# Refining a minibinder against a histidine phosphatase family protein

The surface this binder covers, on a histidine phosphatase family protein from Sphingobacteriia, is built mostly from loops. They surround a cluster of arginines and histidines, with lysines, small polar residues and a few aromatic rings nearby. The minibinder has 66 residues and meets this surface mainly through its first and third helices.

Target sequence: MNKIKIGLIVFLAAVALSCRTDAPAITTIYIVRHAEKDVSDPKNQDPELSSEGMERAEALADKLKEIKLDAAFATKYKRTSQTAYYSSKNSNIEIQNYDAHDFSGIAELVKTKHSGHKVLIVGHSNTVLELLEAFGAQRPLSALSDDDYDFFFELRVDPKGKAELKTLHYGKAHHSSIIK

Starting binder sequence: QSLYDGLTSSQRFLVIRQMAYEAKKARYGGKFTAEDVIARLKADGMKLNSDDQDEVRSIVAELKKQ

A model of the two together, with the target as the first chain:
Amino acid sequence: MNKIKIGLIVFLAAVALSCRTDAPAITTIYIVRHAEKDVSDPKNQDPELSSEGMERAEALADKLKEIKLDAAFATKYKRTSQTAYYSSKNSNIEIQNYDAHDFSGIAELVKTKHSGHKVLIVGHSNTVLELLEAFGAQRPLSALSDDDYDFFFELRVDPKGKAELKTLHYGKAHHSSIIK
Amino acid sequence: QSLYDGLTSSQRFLVIRQMAYEAKKARYGGKFTAEDVIARLKADGMKLNSDDQDEVRSIVAELKKQ
Repeated sequence: MNKIKIGLIVFLAAVALSCRTDAPAITTIYIVRHAEKDVSDPKNQDPELSSEGMERAEALADKLKEIKLDAAFATKYKRTSQTAYYSSKNSNIEIQNYDAHDFSGIAELVKTKHSGHKVLIVGHSNTVLELLEAFGAQRPLSALSDDDYDFFFELRVDPKGKAELKTLHYGKAHHSSIIK
Repeated sequence: QSLYDGLTSSQRFLVIRQMAYEAKKARYGGKFTAEDVIARLKADGMKLNSDDQDEVRSIVAELKKQ
């Protein structure tokens, strides 16, 4: 077989590999409320995490220690980016901002830019259940209570957009709501 | 039964923004505080958790910059 035929075969194989992509894999989305916040100044408009909240942020990173995150999202509030800090550092990624109330926007961004990825989204007690719904899952309860800090929501979205939800806990127990 | 029962999170957020805006417009003596908006929303029957209250404070802070 001459050198031209060998070079053509290698070139065609490289082109075939570059043109063949598998269907997008399962997209995995981890959703949590921000950890416990400092409540010492009720007039503070953007409280940081308390010392307990920082411990919870570390516990989140421990929960995710076997996971390489491809993206992490936090709202404009300090407590959400602080909750994601150790997890994002462990995966060597930057925390990206999203609009806390643009549920369809963040869901579409993840589905289109992070298909097959593993993504962390940190939200608020009044937004995380709506995020689950924006990804196509049924909310596991009607509302989070103010002391529900330890829920770990794992969404798995297949290439057809079908979502499956696991509702777990992480870190030191801190919730009053019960999943029935 | 509260007027706000059954609202989605997005609808609750819009109500909060509108209440804060009306409070800014109607402010008497030039005073306009997040605590007044929180008190008004609670008096109207809205259940406000701590994340809701921080959101009111953030919205009022933004409206004061205008």

At the start, helix 3 of the binder sets D51 and D54 against the target's R33, K37 and R79, while helix 1 rests against the target's H101, F103 and E130. Each variant is made from the working design, meaning the best design so far, and compared with it. All structures, and all verdicts on whether binding improves, weakens or holds, are computed rather than measured.

## 1. E35M and A61T

Binder E35, in helix 2, only grazes the target's P42, and binder A61, in helix 3, rests against the target's Q45. This variant changes them to methionine and threonine, respectively.

Predicted affinity falls steeply, and the starting sequence remains the working design. The variant cannot be placed on the target with confidence, so there are no new contacts to inspect. Threonine branches close to the backbone and suits a helix less well than alanine, while E35M removes a charge. Either substitution, or both, could be responsible.

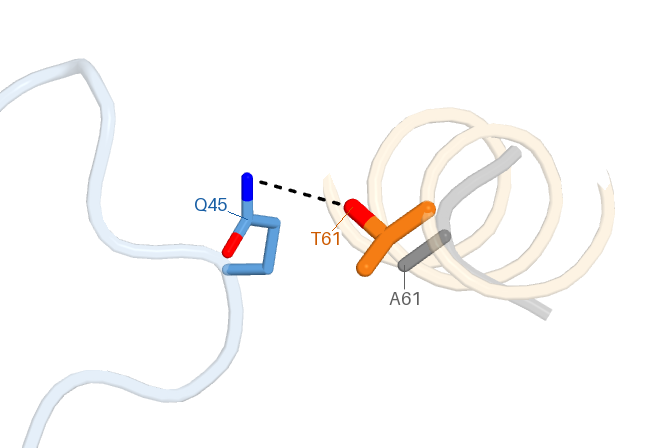
A61T is shown beside target Q45, with the old side chain in gray, the new one in orange and the target residue in blue. Here and below, any dashes link polar atoms that lie close in one sampled model; the description keeps to bonds found in a majority of the models.

## 2. L3P

L3 lies in a loop near the binder's N-terminus and has no lasting contact with the target. Proline in its place restricts the backbone.

The variant is level with the working design by the score and is not kept. P3 also stays clear of the target, which probably explains why the change matters so little.

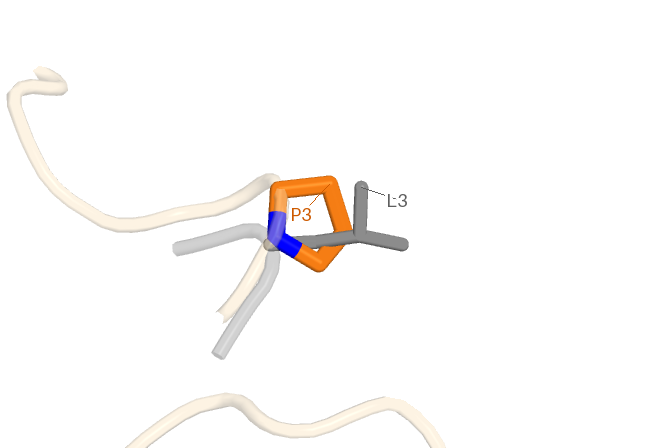
L3P is shown with no target residue near enough to be drawn.

## 3. N49D

Binder N49, in the loop leading into helix 3, forms a hydrogen bond with the target's S125. Aspartate has nearly the same shape but carries a negative charge.

Predicted affinity holds about steady, so N49 stays. D49 keeps the bond to S125 and lies against the target's D146, bringing like charges together. Nearby, binder D51 gains a salt bridge to the target's K37 and closer packing with S125. The repulsion and the added contacts may roughly cancel.

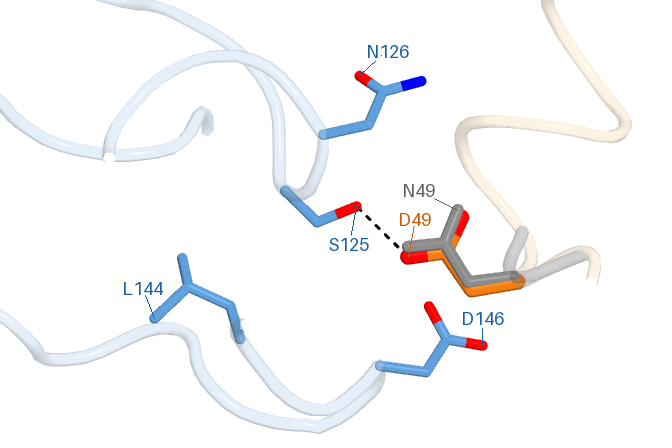
N49D is shown among target residues S125, N126, L144 and D146.

## 4. D52E

Near the start of helix 3, binder D52 hydrogen-bonds to the target's N126. Glutamate keeps the charge and lengthens the side chain by one carbon.

This variant is far superior by the score and becomes the working design. E52 lies against N126 instead of hydrogen-bonding to it, and binder D51 gains a hydrogen bond to the target's H124. The side-chain bonds from binder S50 to target D146 and from binder S58 to target Y77 disappear. The longer side chain may let helix 3 settle more comfortably, although the contacts alone do not account for so large a gain.

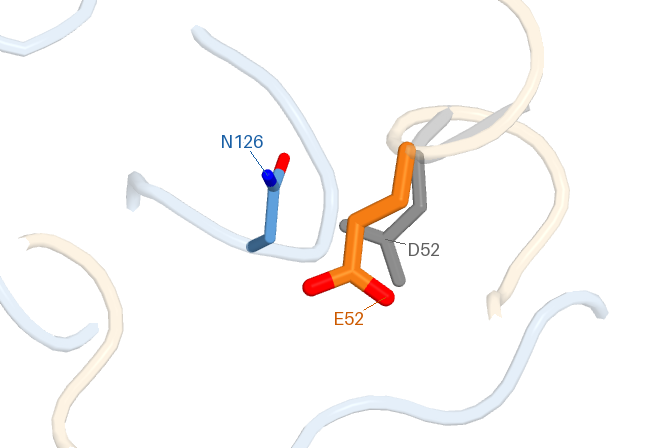
D52E is shown next to target N126.

## 5. S10W and A61L

Both substitutions replace a small residue with a larger hydrophobic one. Binder S10, in helix 1, brushes the target's F103, and binder A61 sits against the target's Q45.

Predicted affinity drops sharply, and neither change is carried forward. W10 makes only glancing contact with the target's H101, while L61 meets Q45 as alanine did. Binder S50 regains its side-chain bond to target D146 but loses the one to K37. The extra bulk seems to find little useful surface, though the loss cannot be assigned to either position.

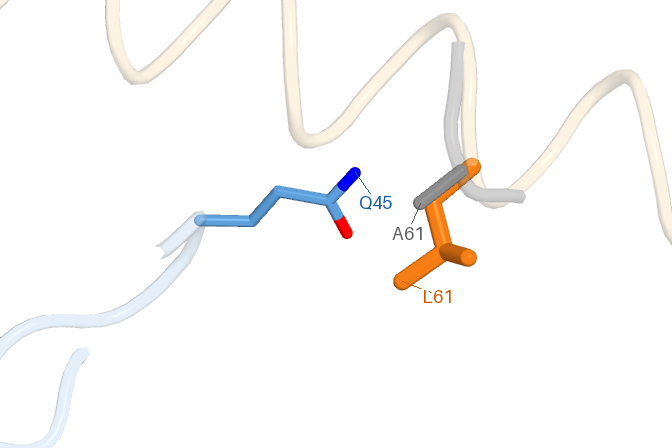
A61L is shown beside target Q45.

## 6. F13Y

Binder F13, in helix 1, leans on the target's H101. Tyrosine adds a hydroxyl group to its ring.

By the score, little changes, and the working design keeps F13. Y13 leans on H101 too, suggesting that the ring supplies the contact and the hydroxyl adds little.

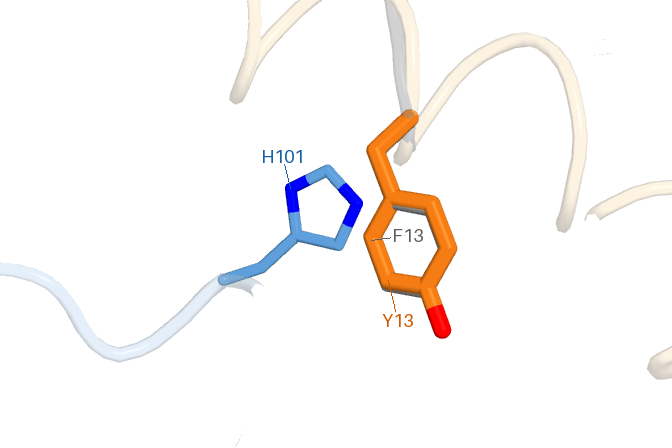
F13Y is shown against target H101.

## 7. D51S

Binder D51, in helix 3, forms salt bridges with the target's R33 and R79 and hydrogen bonds with its H34, H124 and S125. It also nestles against both histidines. Serine is shorter and uncharged.

The variant is far inferior by the score, and D51 is retained. No reliable binding arrangement emerges. A cluster of arginines and histidines is well suited to holding an anion, and a serine hydroxyl probably lacks both the charge and the reach to stand in for the carboxylate.

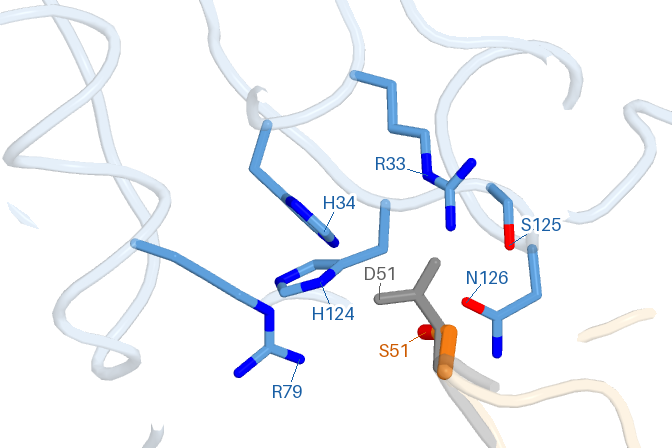
D51S, laid onto the earlier design's pose, is shown among target R33, H34, R79, H124, S125 and N126.

## 8. N49S

The binder's loop residue N49, which hydrogen-bonds to the target's S125, is shortened to serine.

Predicted affinity rises, and N49S joins D52E in the working design. S49 only skims the target's S125 and D146, and binder D51 loses its hydrogen bond to target H124. These contacts do not explain the improvement, but they suggest that neither lost hydrogen bond is essential.

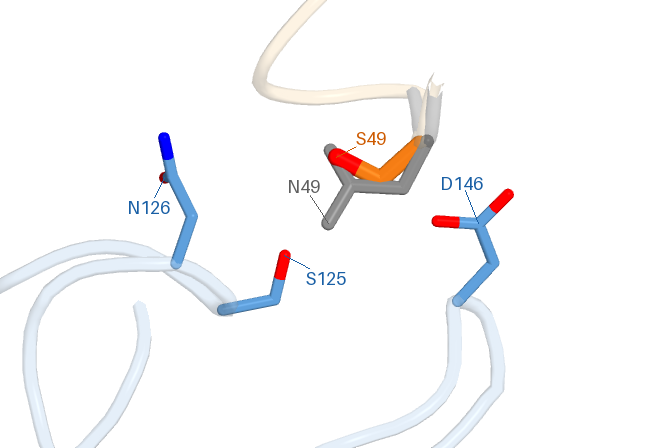
N49S is shown near target S125, N126 and D146.

## 9. S10N

Binder S10 makes only light contact with the target's F103. Asparagine puts a longer side chain at this helix 1 position, with an amide that can donate and accept hydrogen bonds.

The result is a large fall in predicted affinity, and the variant is set aside. N10 hydrogen-bonds to the backbone of the target's H101 and lies against H101 and F103, while binder S9 also picks up contact with F103. Nothing in these contacts explains the loss, a reminder that a fuller interface need not score better.

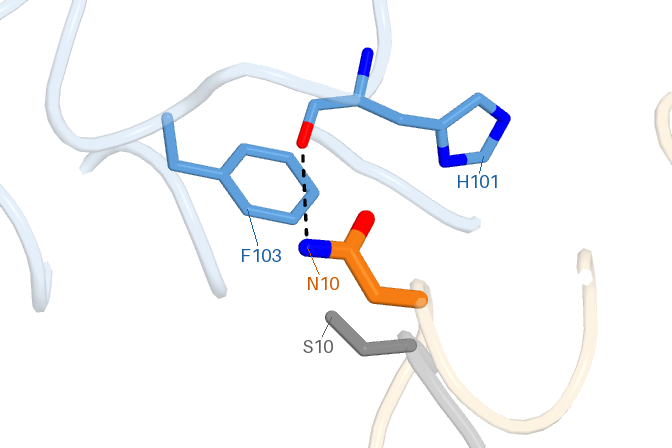
S10N is shown with target H101 and F103.

## 10. S49L and V56L

Leucine replaces two binder residues. S49, in the loop, lightly touches the target's S125 and D146, and V56, in helix 3, has no consistent target contact.

Predicted affinity is essentially unchanged, and the working design stays as it is. L49 lies across the target's S125, N126 and S145, while L56 remains out of contact. Position 49 appears to have room for a larger residue, although opposing effects of the two substitutions cannot be excluded.

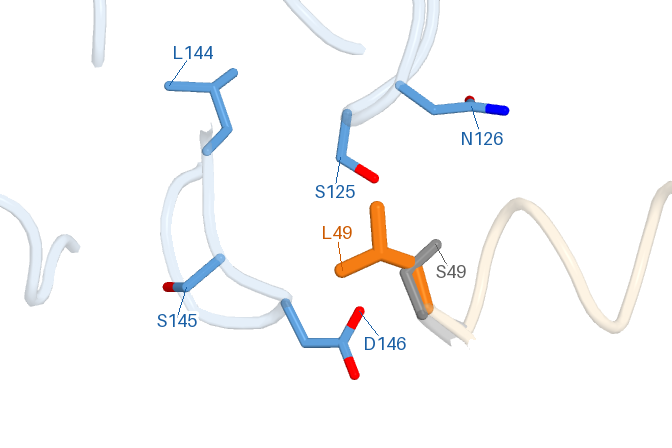
S49L is shown among target S125, N126, L144, S145 and D146.

## 11. E55I

Binder E55, in helix 3, hydrogen-bonds to the target's H101 and N126 and lies along H101. Isoleucine is branched and nonpolar.

By the score this variant is far inferior, so E55 stays. The modelled binder no longer has a dependable position on the target. Isoleucine's side chain cannot form hydrogen bonds, and losing the polar link to these target loops is a likely cause.

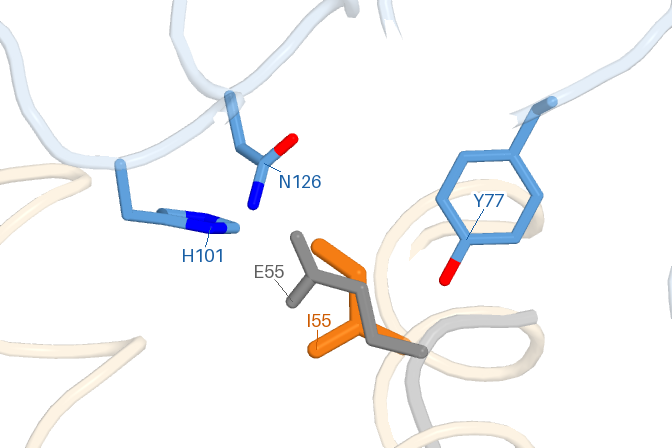
E55I is shown with target Y77, H101 and N126.

## 12. F13Y

Tyrosine again replaces binder F13, the helix 1 residue resting on the target's H101, this time in a design that carries N49S.

The variant and the working design are about equal by the score, and F13 is kept. Y13 preserves the contact with H101. Seeing the same result in both backgrounds supports the view that either ring serves here.

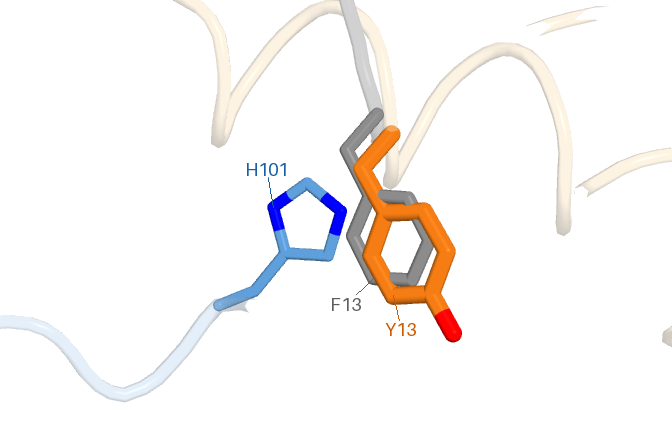
F13Y is shown beside target H101.

## 13. S10L and S50Y

Binder S10, in helix 1, grazes the target's F103. Binder S50, at the start of helix 3, hydrogen-bonds to the target's K37 through its side chain and to D146 through its backbone. They become leucine and tyrosine, respectively.

Predicted affinity falls, and both substitutions are dropped. L10 scarcely reaches the target's H101. Y50 keeps the backbone bond and lies against D146, but the bond to K37 is gone. Elsewhere, binder D51 regains its hydrogen bond to target H124, and binder E55 no longer packs against H101. Losing the K37 bond may contribute, but the two substitutions cannot be separated.

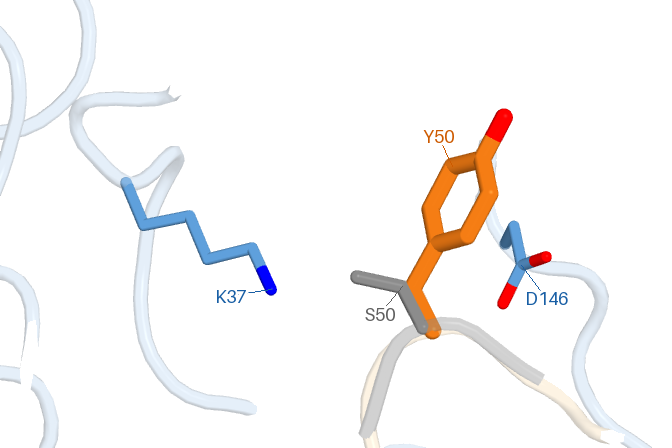
S50Y is shown with target K37 and D146.

## 14. F13K

The ring of binder F13, which sits against the target's H101, gives way to a flexible, positively charged lysine.

Predicted affinity falls a long way, and the working design is unchanged. The variant yields no trustworthy model of the complex. Since tyrosine is tolerated here and lysine is not, the position probably needs an aromatic surface against H101. A positive charge may also be unwelcome near such a basic site.

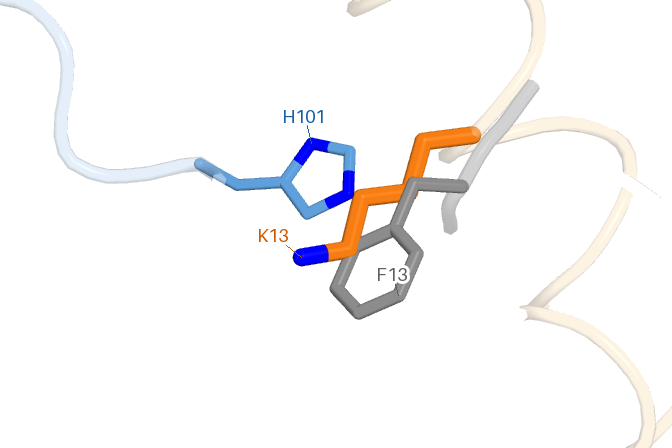
F13K is shown next to target H101.

## 15. S10N and R17K

Both substitutions lie in the binder's helix 1. S10 brushes the target's F103, and R17 makes no persistent contact with the target.

The pair is superior by the score and enters the working design. N10 hydrogen-bonds to both the backbone and the side chain of the target's H101 and rests against F103. K17 stays out of contact, and binder E55 loses its packing against H101 while keeping its hydrogen bonds.

S10N alone is far inferior on the same background in variant 9, so R17K makes the difference when N10 is present. Lysine may subtly alter how helix 1 sits, allowing the added bond to H101, but this is an inference. R17K is never tested alone, so its effect without N10 is unknown.

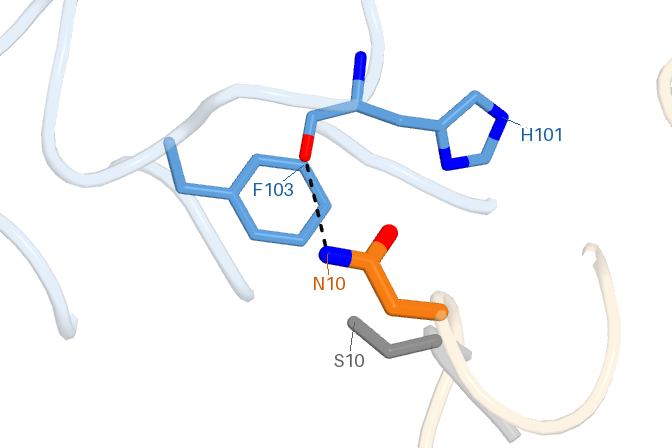
S10N is shown alongside target H101 and F103.

## The final design and what the target wants

The best design overall is variant 15, which carries S10N, R17K, N49S and D52E. Its predicted affinity is far above that of the starting design, and its interface is modelled with confidence.

Final binder sequence: QSLYDGLTSNQRFLVIKQMAYEAKKARYGGKFTAEDVIARLKADGMKLSSDEQDEVRSIVAELKKQ

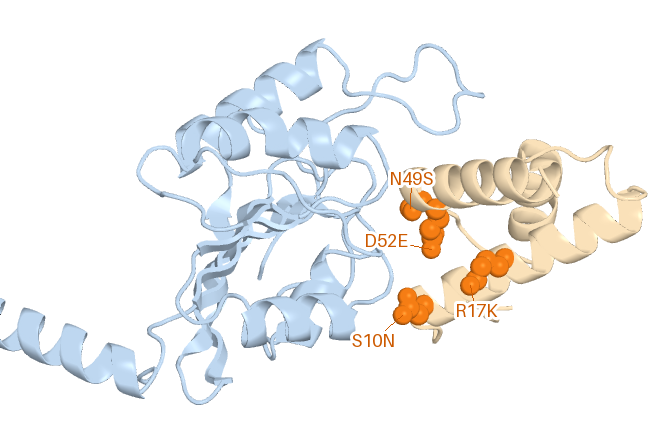
The whole final complex is shown with the target in pale blue, the binder in pale orange and the side chains that differ from the start as orange spheres.

The predictions favor an acidic face on the binder's helix 3. At its center, D51 pairs with the target's R33 and R79, while E55 links the target's H101 and N126. Binder D54 forms salt bridges with target K37 and R79, though it is never varied. At binder position 52, glutamate is strongly preferred to aspartate.

Around this core, the predictions favor serine over asparagine at binder position 49 and are consistent with keeping S50 for its bond to target K37. On helix 1, they favor an aromatic ring at position 13, either phenylalanine or tyrosine, against target H101. Asparagine at position 10 is favored together with K17, but not with R17.

The predictions argue against trading the acids at binder positions 51 and 55 for serine and isoleucine, or the ring at 13 for lysine. Bulky residues at 10 and 50 and replacements for A61 also call for caution, although that evidence comes only from paired substitutions. Added contacts alone are a poor guide to predicted affinity on this surface, so each substitution is best judged in the sequence that will carry it.